# A nanobody against an XRE family regulator, swap by swap

Our nanobody covered a patch of helices and connecting loops on its target, an XRE family transcriptional regulator from Pseudomonadota. Every structure and effect I describe was computed, not measured.

Here is the target: MSPVSELQQCPQGNPSARSLLAKNLIRLRKGKKWSQEDLALECGLHRTFVAHVERQARNISIDNIERLATAFGVPVHVLLTPQGNRTVTS

And the starting nanobody: EVKLVESGGGLVQPGGSLRLSCAASGFISRDDAMGWYRQTPGKQRDLVADIDYNGRPYYGDSVKGRFTISRDNTKNTVYLQMNSLKPEDTAVYYCARADLRDDYGLLYWGQGTQVTVSS

A model of the two together, with the target as the first chain:
Amino acid sequence: MSPVSELQQCPQGNPSARSLLAKNLIRLRKGKKWSQEDLALECGLHRTFVAHVERQARNISIDNIERLATAFGVPVHVLLTPQGNRTVTS
Amino acid sequence: EVKLVESGGGLVQPGGSLRLSCAASGFISRDDAMGWYRQTPGKQRDLVADIDYNGRPYYGDSVKGRFTISRDNTKNTVYLQMNSLKPEDTAVYYCARADLRDDYGLLYWGQGTQVTVSS
Repeated sequence: MSPVSELQQCPQGNPSARSLLAKNLIRLRKGKKWSQEDLALECGLHRTFVAHVERQARNISIDNIERLATAFGVPVHVLLTPQGNRTVTS
Repeated sequence: EVKLVESGGGLVQPGGSLRLSCAASGFISRDDAMGWYRQTPGKQRDLVADIDYNGRPYYGDSVKGRFTISRDNTKNTVYLQMNSLKPEDTAVYYCARADLRDDYGLLYWGQGTQVTVSS
């Protein structure tokens, strides 16, 4: 457990949950060389729903987040974990 | 509960045409998207075409220019006109729907209709 300040003079603050989800979906999907259609089929979701989530244009239930995580074989929290915007303490 | 009933499958020669229909019974919201998917044995289902309530179509690359999707909202029916059919179009074709306002975004499937293209 790292008891460090998550805030320093970061320019923009923390990314939204929609932004984190969208960025992680795009990153993981491209890692599998999947189109949005491929991901949607893997989850049993409509392609337009996946496209809306990646454009941050849609509320999403926790059950649908779980379906997406299962398609990638990762825990749900991975979809909400920042990858390039972490606070660094030294 | 919405039920989906497909019809129009069958055997056809290469270069021929078929028209698939899918009637939805029960309530259909104005945020419904309906479409057609296909599956050959041992493979995953592939998107063929879908269409939103306002009639905006989307096509998979392998069928673009040969297939036309349309819907009649007064009959809650979606159609797939399949022209210039090829042996690789042989598959079970499934009607599917989703309510795009639904928090689940889930696809619901018909039982499928066989299309066979053989010389």

I number each chain sequentially, without an antibody scheme. At the outset, the binder's CDR3 lay along the target's Gly44–His46 loop and reached its Arg58, Asn64 and Arg67. CDR1 touched target His46, CDR2 met target Glu37 and Arg47, and the framework rested on target Glu37 and Leu41. Each design was built on the best so far, which I call the reference.

## 1. L100E

The short version for L100E was that predicted binding got worse. In CDR3, Leu100 had rested against target His46 and Thr48, with a backbone hydrogen bond to target Arg58. With glutamate, the binder could not be placed reliably, perhaps because burying a charge there was costly. The reference stood.

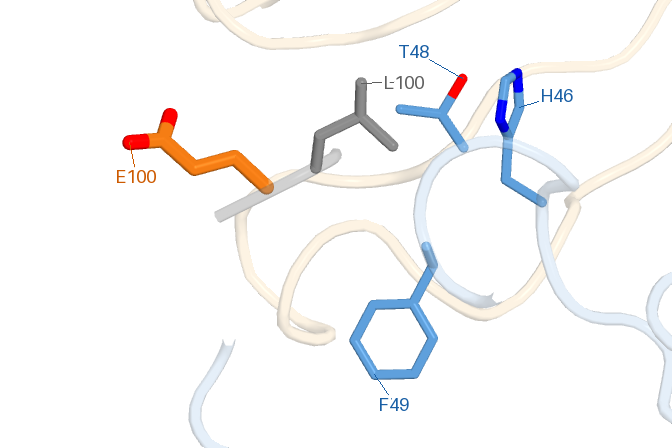
L100E laid onto the earlier pose, with the old side chain gray, the new one orange, and target His46, Thr48 and Phe49 blue. Throughout, dashed lines are the polar contacts of just the one model drawn; the text counts only contacts that most of the models share.

## 2. A98H

A98H went down as a large predicted regression from the reference. CDR3's small Ala98 had sat against target His46, and histidine left no dependable binding arrangement. I suspect the ring had too little room. The swap was dropped.

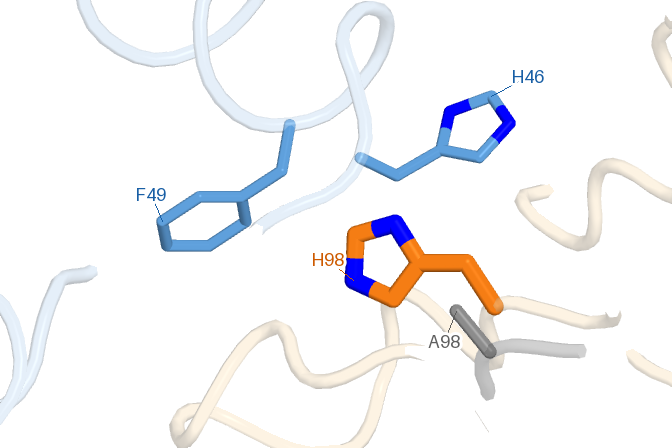
A98H with target His46 and Phe49.

## 3. L100Q

In the presence of L100Q, modelled binding appeared diminished, so leucine stayed. Glutamine is neutral, yet it too left the binder's placement uncertain. Charge alone therefore could not explain both swaps; target His46 and Thr48 probably suited a hydrophobic partner.

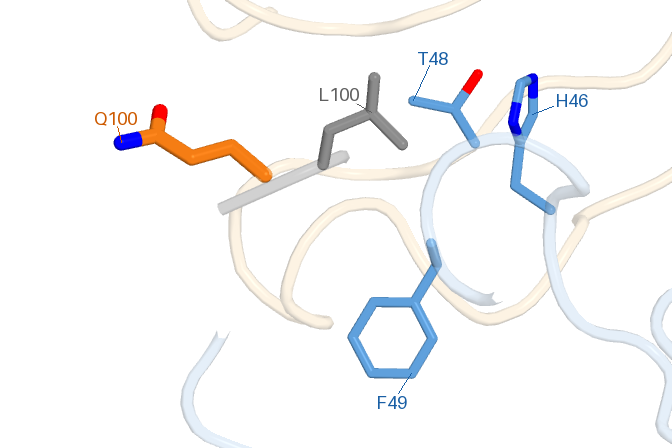
L100Q laid onto the earlier pose, with target His46, Thr48 and Phe49.

## 4. D103E

Had D103E been adopted, the target would have been held about equally tightly, by prediction. This CDR3 position kept its charge and its backbone hydrogen bond to target Asn64 but stopped leaning on target Ser61. Binder Asp102 gained a hydrogen bond to target Asn59, possibly an even trade. The reference remained.

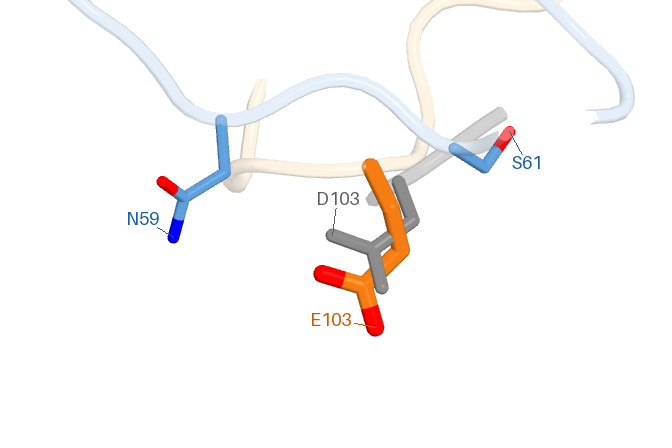
D103E with target Asn59 and Ser61.

## 5. Y104K

For Y104K, the short version was better predicted binding. CDR3's Tyr104 had only grazed target Asn64, whereas Lys104 made a backbone hydrogen bond to it. Binder Asp102 also gained a bond to the backbone of target Asn59. Trading the ring for a flexible chain may have let the loop settle. This became the reference.

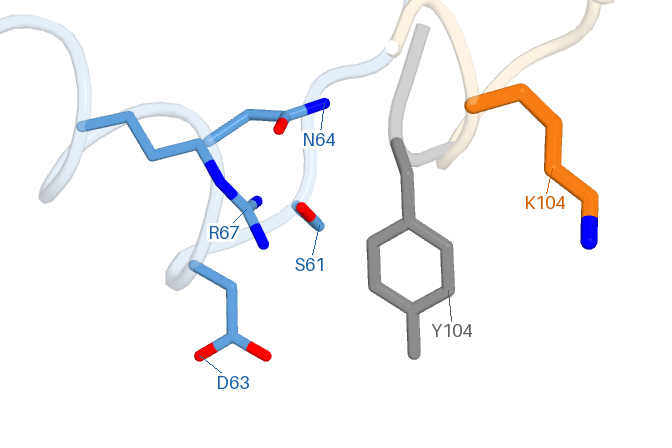
Y104K with target Ser61, Asp63, Asn64 and Arg67.

## 6. N54G, D102S and L106A

Together, N54G, D102S and L106A registered as a computed regression and were discarded. Position 54, in CDR2, had no lasting contact either way. In CDR3, serine gave up Asp102's salt bridge to target Arg58 and hydrogen bonds to target Asn59, while alanine lost Leu106's packing against target Leu45 and Arg67. The binder shifted, losing contacts at target His46 and Leu41 and gaining others at target Thr48, His52 and Arg58. No single swap could be blamed.

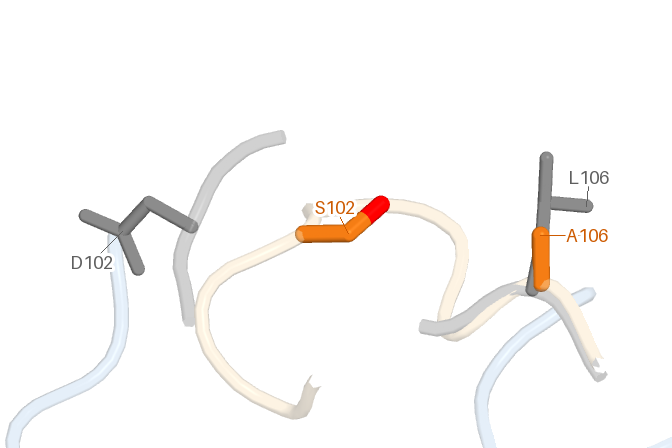
D102S and L106A, with the old binder laid onto the new pose and no target residue near enough to draw.

## 7. D102T, D103Y and L106V

With D102T, D103Y and L106V present, predicted binding appeared greatly diminished, and the reference held. These CDR3 swaps removed the charge paired with target Arg58, added a ring where Asp103 had skimmed the target, and shortened the side chain against target Leu45. Any could have mattered, and no trustworthy placement emerged to say which.

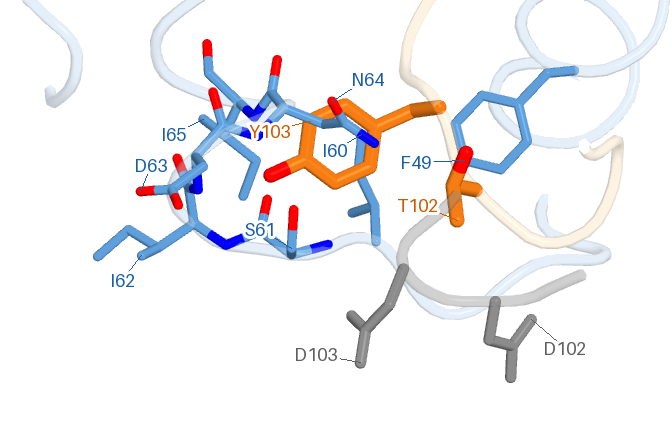
D103Y and D102T laid onto the earlier pose, with target Phe49 and Ile60 through Ile65.

## 8. G105P

Had G105P been adopted, the expected hold on the target would have been weaker. CDR3's Gly105 had bonded backbone to backbone with target His46, which proline merely brushed, and the binder shifted much as in design 6. Proline lacks an amide hydrogen and restricts the backbone, either of which could have broken that bond. Glycine stayed.

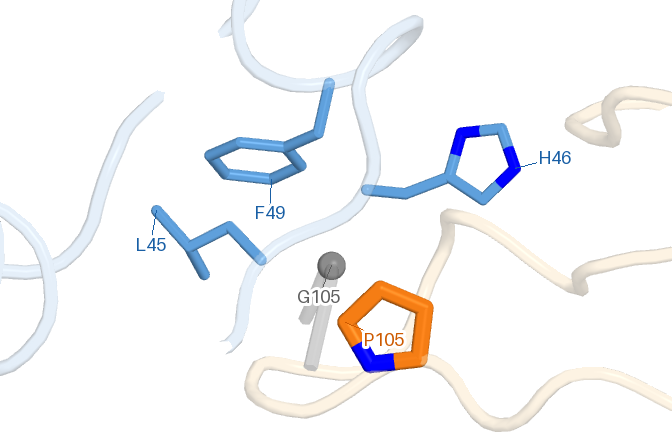
G105P with target Leu45, His46 and Phe49.

## 9. Y58D, D102S and L106P

In short, Y58D, D102S and L106P gave far worse predicted binding and were set aside. CDR2's Tyr58 had hydrogen-bonded to target Glu37 and lain against target Arg47. Aspartate there may have repelled that glutamate, while the other swaps removed CDR3 side chains that had engaged target Arg58 and Leu45. The binder found no convincing position, and the causes stayed entangled.

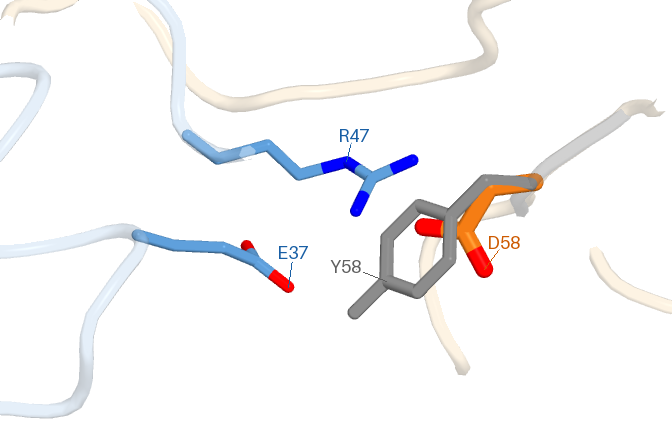
Y58D laid onto the earlier pose, with target Glu37 and Arg47.

## 10. D102R

D102R went down as essentially no predicted change, leaving the reference in place. Reversing this CDR3 charge cost the salt bridge to target Arg58 and the bonds to target Asn59. However, Arg102 made a backbone hydrogen bond to target Arg58, and framework Gln44 bonded to target Glu42, which may have compensated.

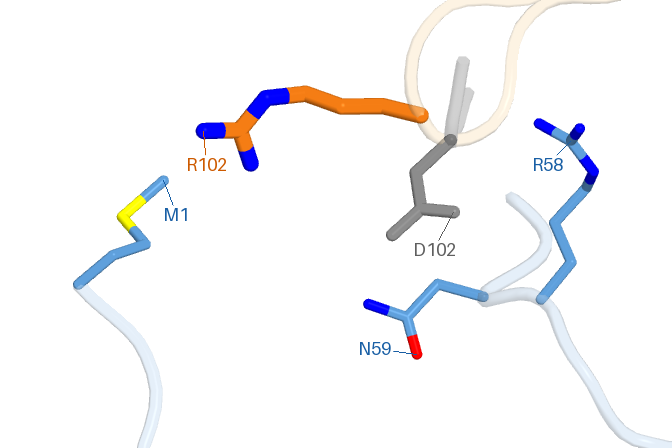
D102R with target Met1, Arg58 and Asn59.

## 11. D103N

In the presence of D103N, modelled binding appeared enhanced. In the reference, CDR3's Asp103 had only skimmed target Asn59, Ile60, Ser61 and Asn64. Asparagine, similar in size but neutral, bonded backbone to backbone with target Asn59. Shedding the charge, which glutamate had kept, perhaps eased that approach. This design became the reference.

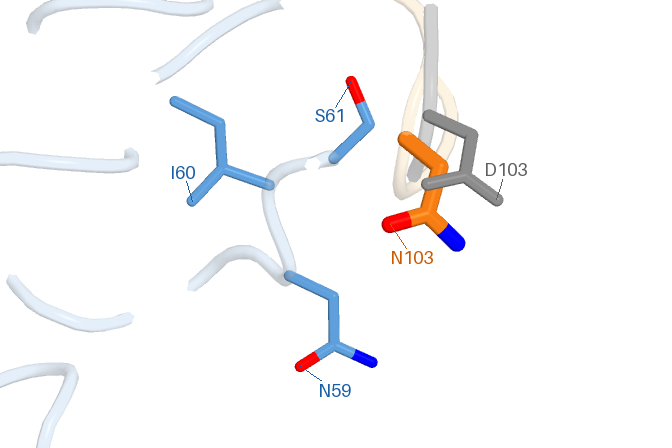
D103N with target Asn59, Ile60 and Ser61.

## 12. A33I

Had A33I been adopted here, the target would have been held more weakly, by prediction. CDR1's Ala33 had touched target His46, and the larger isoleucine reached target Thr48 too. Binder Leu100 traded target His46 for Phe49, and binder Asn103 gained contacts. But hydrogen bonds vanished between binder Tyr58 and target Glu37, and between binder Asp102 and target Asn59's backbone. Those losses may have outweighed the gains, and the reference stood.

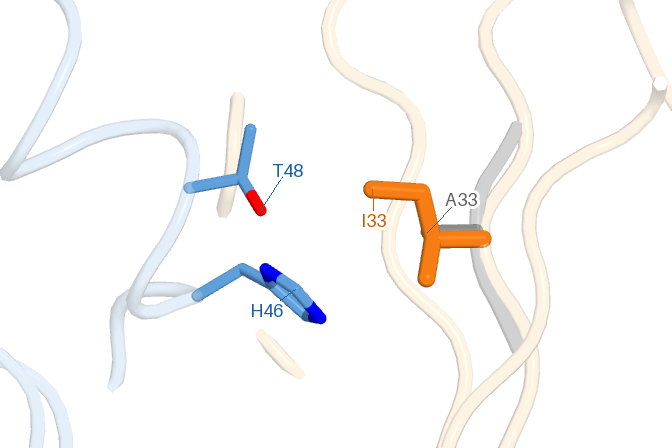
A33I with target His46 and Thr48.

## 13. A33I, R101D and D102R

The short version for A33I, R101D and D102R was better predicted binding, and all three entered the reference. Binder Ile33 again spanned target His46 and Thr48. In CDR3, position 101 stayed marginal, Arg102 had no steady partner, and Asn103 lost its bond to target Asn59. Target Arg58 now paired with CDR1's Asp31 instead of binder Asp102.

Notice that A33I alone had hurt, and D102R alone had been neutral on an earlier reference. R101D was never tried separately, so credit belonged to the combination, whose advantage the contacts did not fully explain.

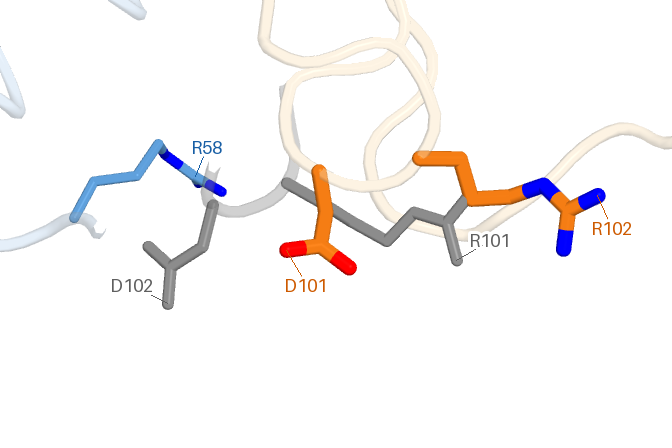
D102R and R101D with target Arg58, the old binder laid onto the new pose.

## 14. A98P

A98P registered as a large computed regression and was dropped. Binder Ala98 had still nestled against target His46; with proline, no credible arrangement appeared. Proline may have distorted the base of CDR3, and together with histidine it suggested a site intolerant of changes in shape.

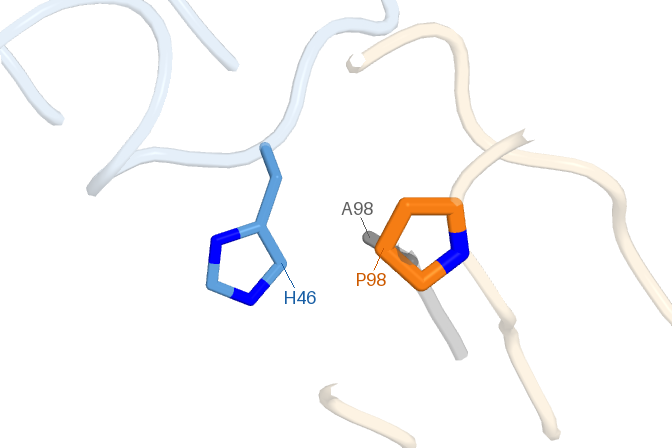
A98P with target His46.

## 15. D50N

With D50N present, predicted binding appeared diminished. CDR2's Asp50 had made a hydrogen bond to target His46 and a salt bridge to target Arg47, and asparagine kept neither. Binder Tyr58 also left that arginine, although framework Tyr37 gained contacts with target Glu37. Since size hardly changed, the charge probably mattered. Aspartate stayed.

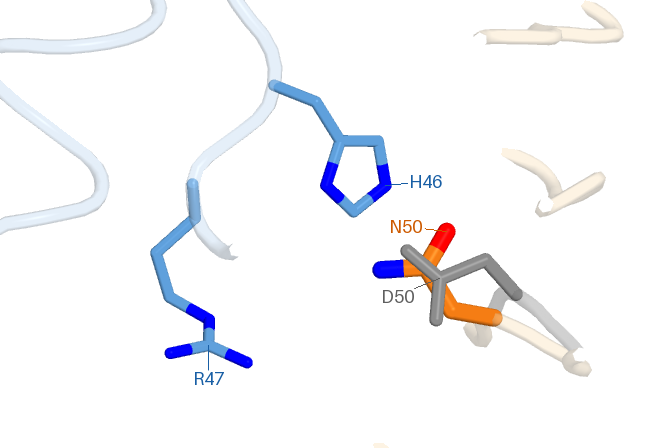
D50N with target His46 and Arg47.

## 16. L107M

Had L107M been adopted, the expected hold would have been about equally tight. Methionine, also hydrophobic, preserved this CDR3 position's backbone bond to target Gly44 and its packing along target Gly44, Leu45 and His46. New contacts, from binder Leu100 to target His46 and binder Asp101 to target Arg58, brought no evident benefit. Leucine was retained.

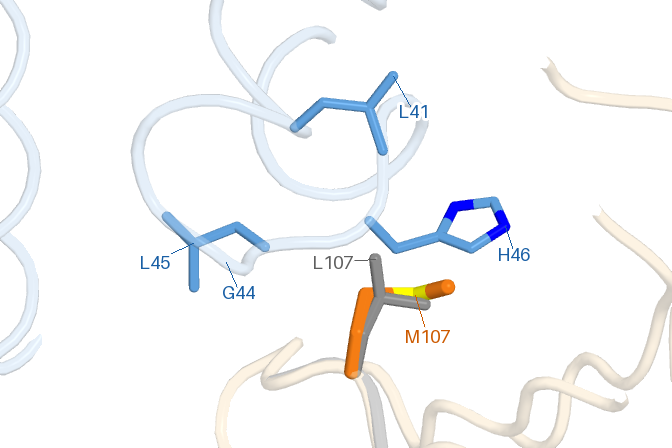
L107M with target Leu41, Gly44, Leu45 and His46.

## What this target wanted

Design 13 was the best overall, carrying A33I, R101D, D102R, D103N and Y104K. Its interface was confidently modelled, and its predicted binding was far better than at the start.

Its sequence was: EVKLVESGGGLVQPGGSLRLSCAASGFISRDDIMGWYRQTPGKQRDLVADIDYNGRPYYGDSVKGRFTISRDNTKNTVYLQMNSLKPEDTAVYYCARADLDRNKGLLYWGQGTQVTVSS

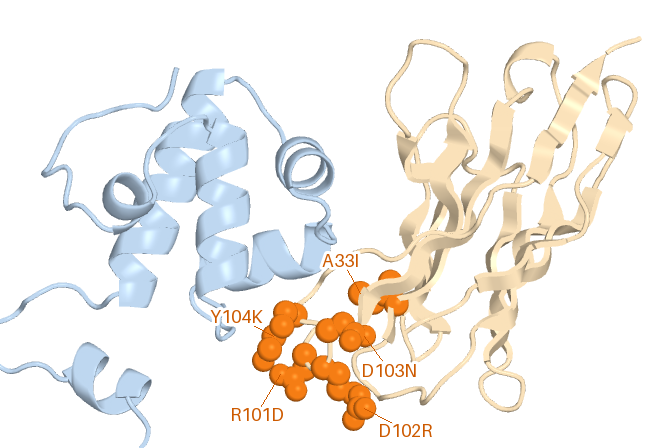
The final complex, with the target pale blue, the binder pale orange, and side chains that differ from the start as orange spheres.

The predictions favored a close fit around the target's Gly44–His46 loop. On the binder, that meant a small Ala98, a Gly105 free to bond through its backbone, and leucine or methionine at 107. Hydrophobic Leu100 covered target Thr48 and Phe49, while negatively charged Asp50 met target His46 and Arg47. Binder Tyr58 and Leu106 looked worth keeping, though neither was changed alone, and framework Tyr37 and Trp109 covered target Leu41.

The room for improvement lay mainly at binder positions 101 to 104, where the predictions favored Asn103 and Lys104, with Ile33 in CDR1 succeeding only alongside Asp101 and Arg102. They argued against polar side chains at binder position 100, bulk at 98, proline at 98 or 105, and removing the charge at 50.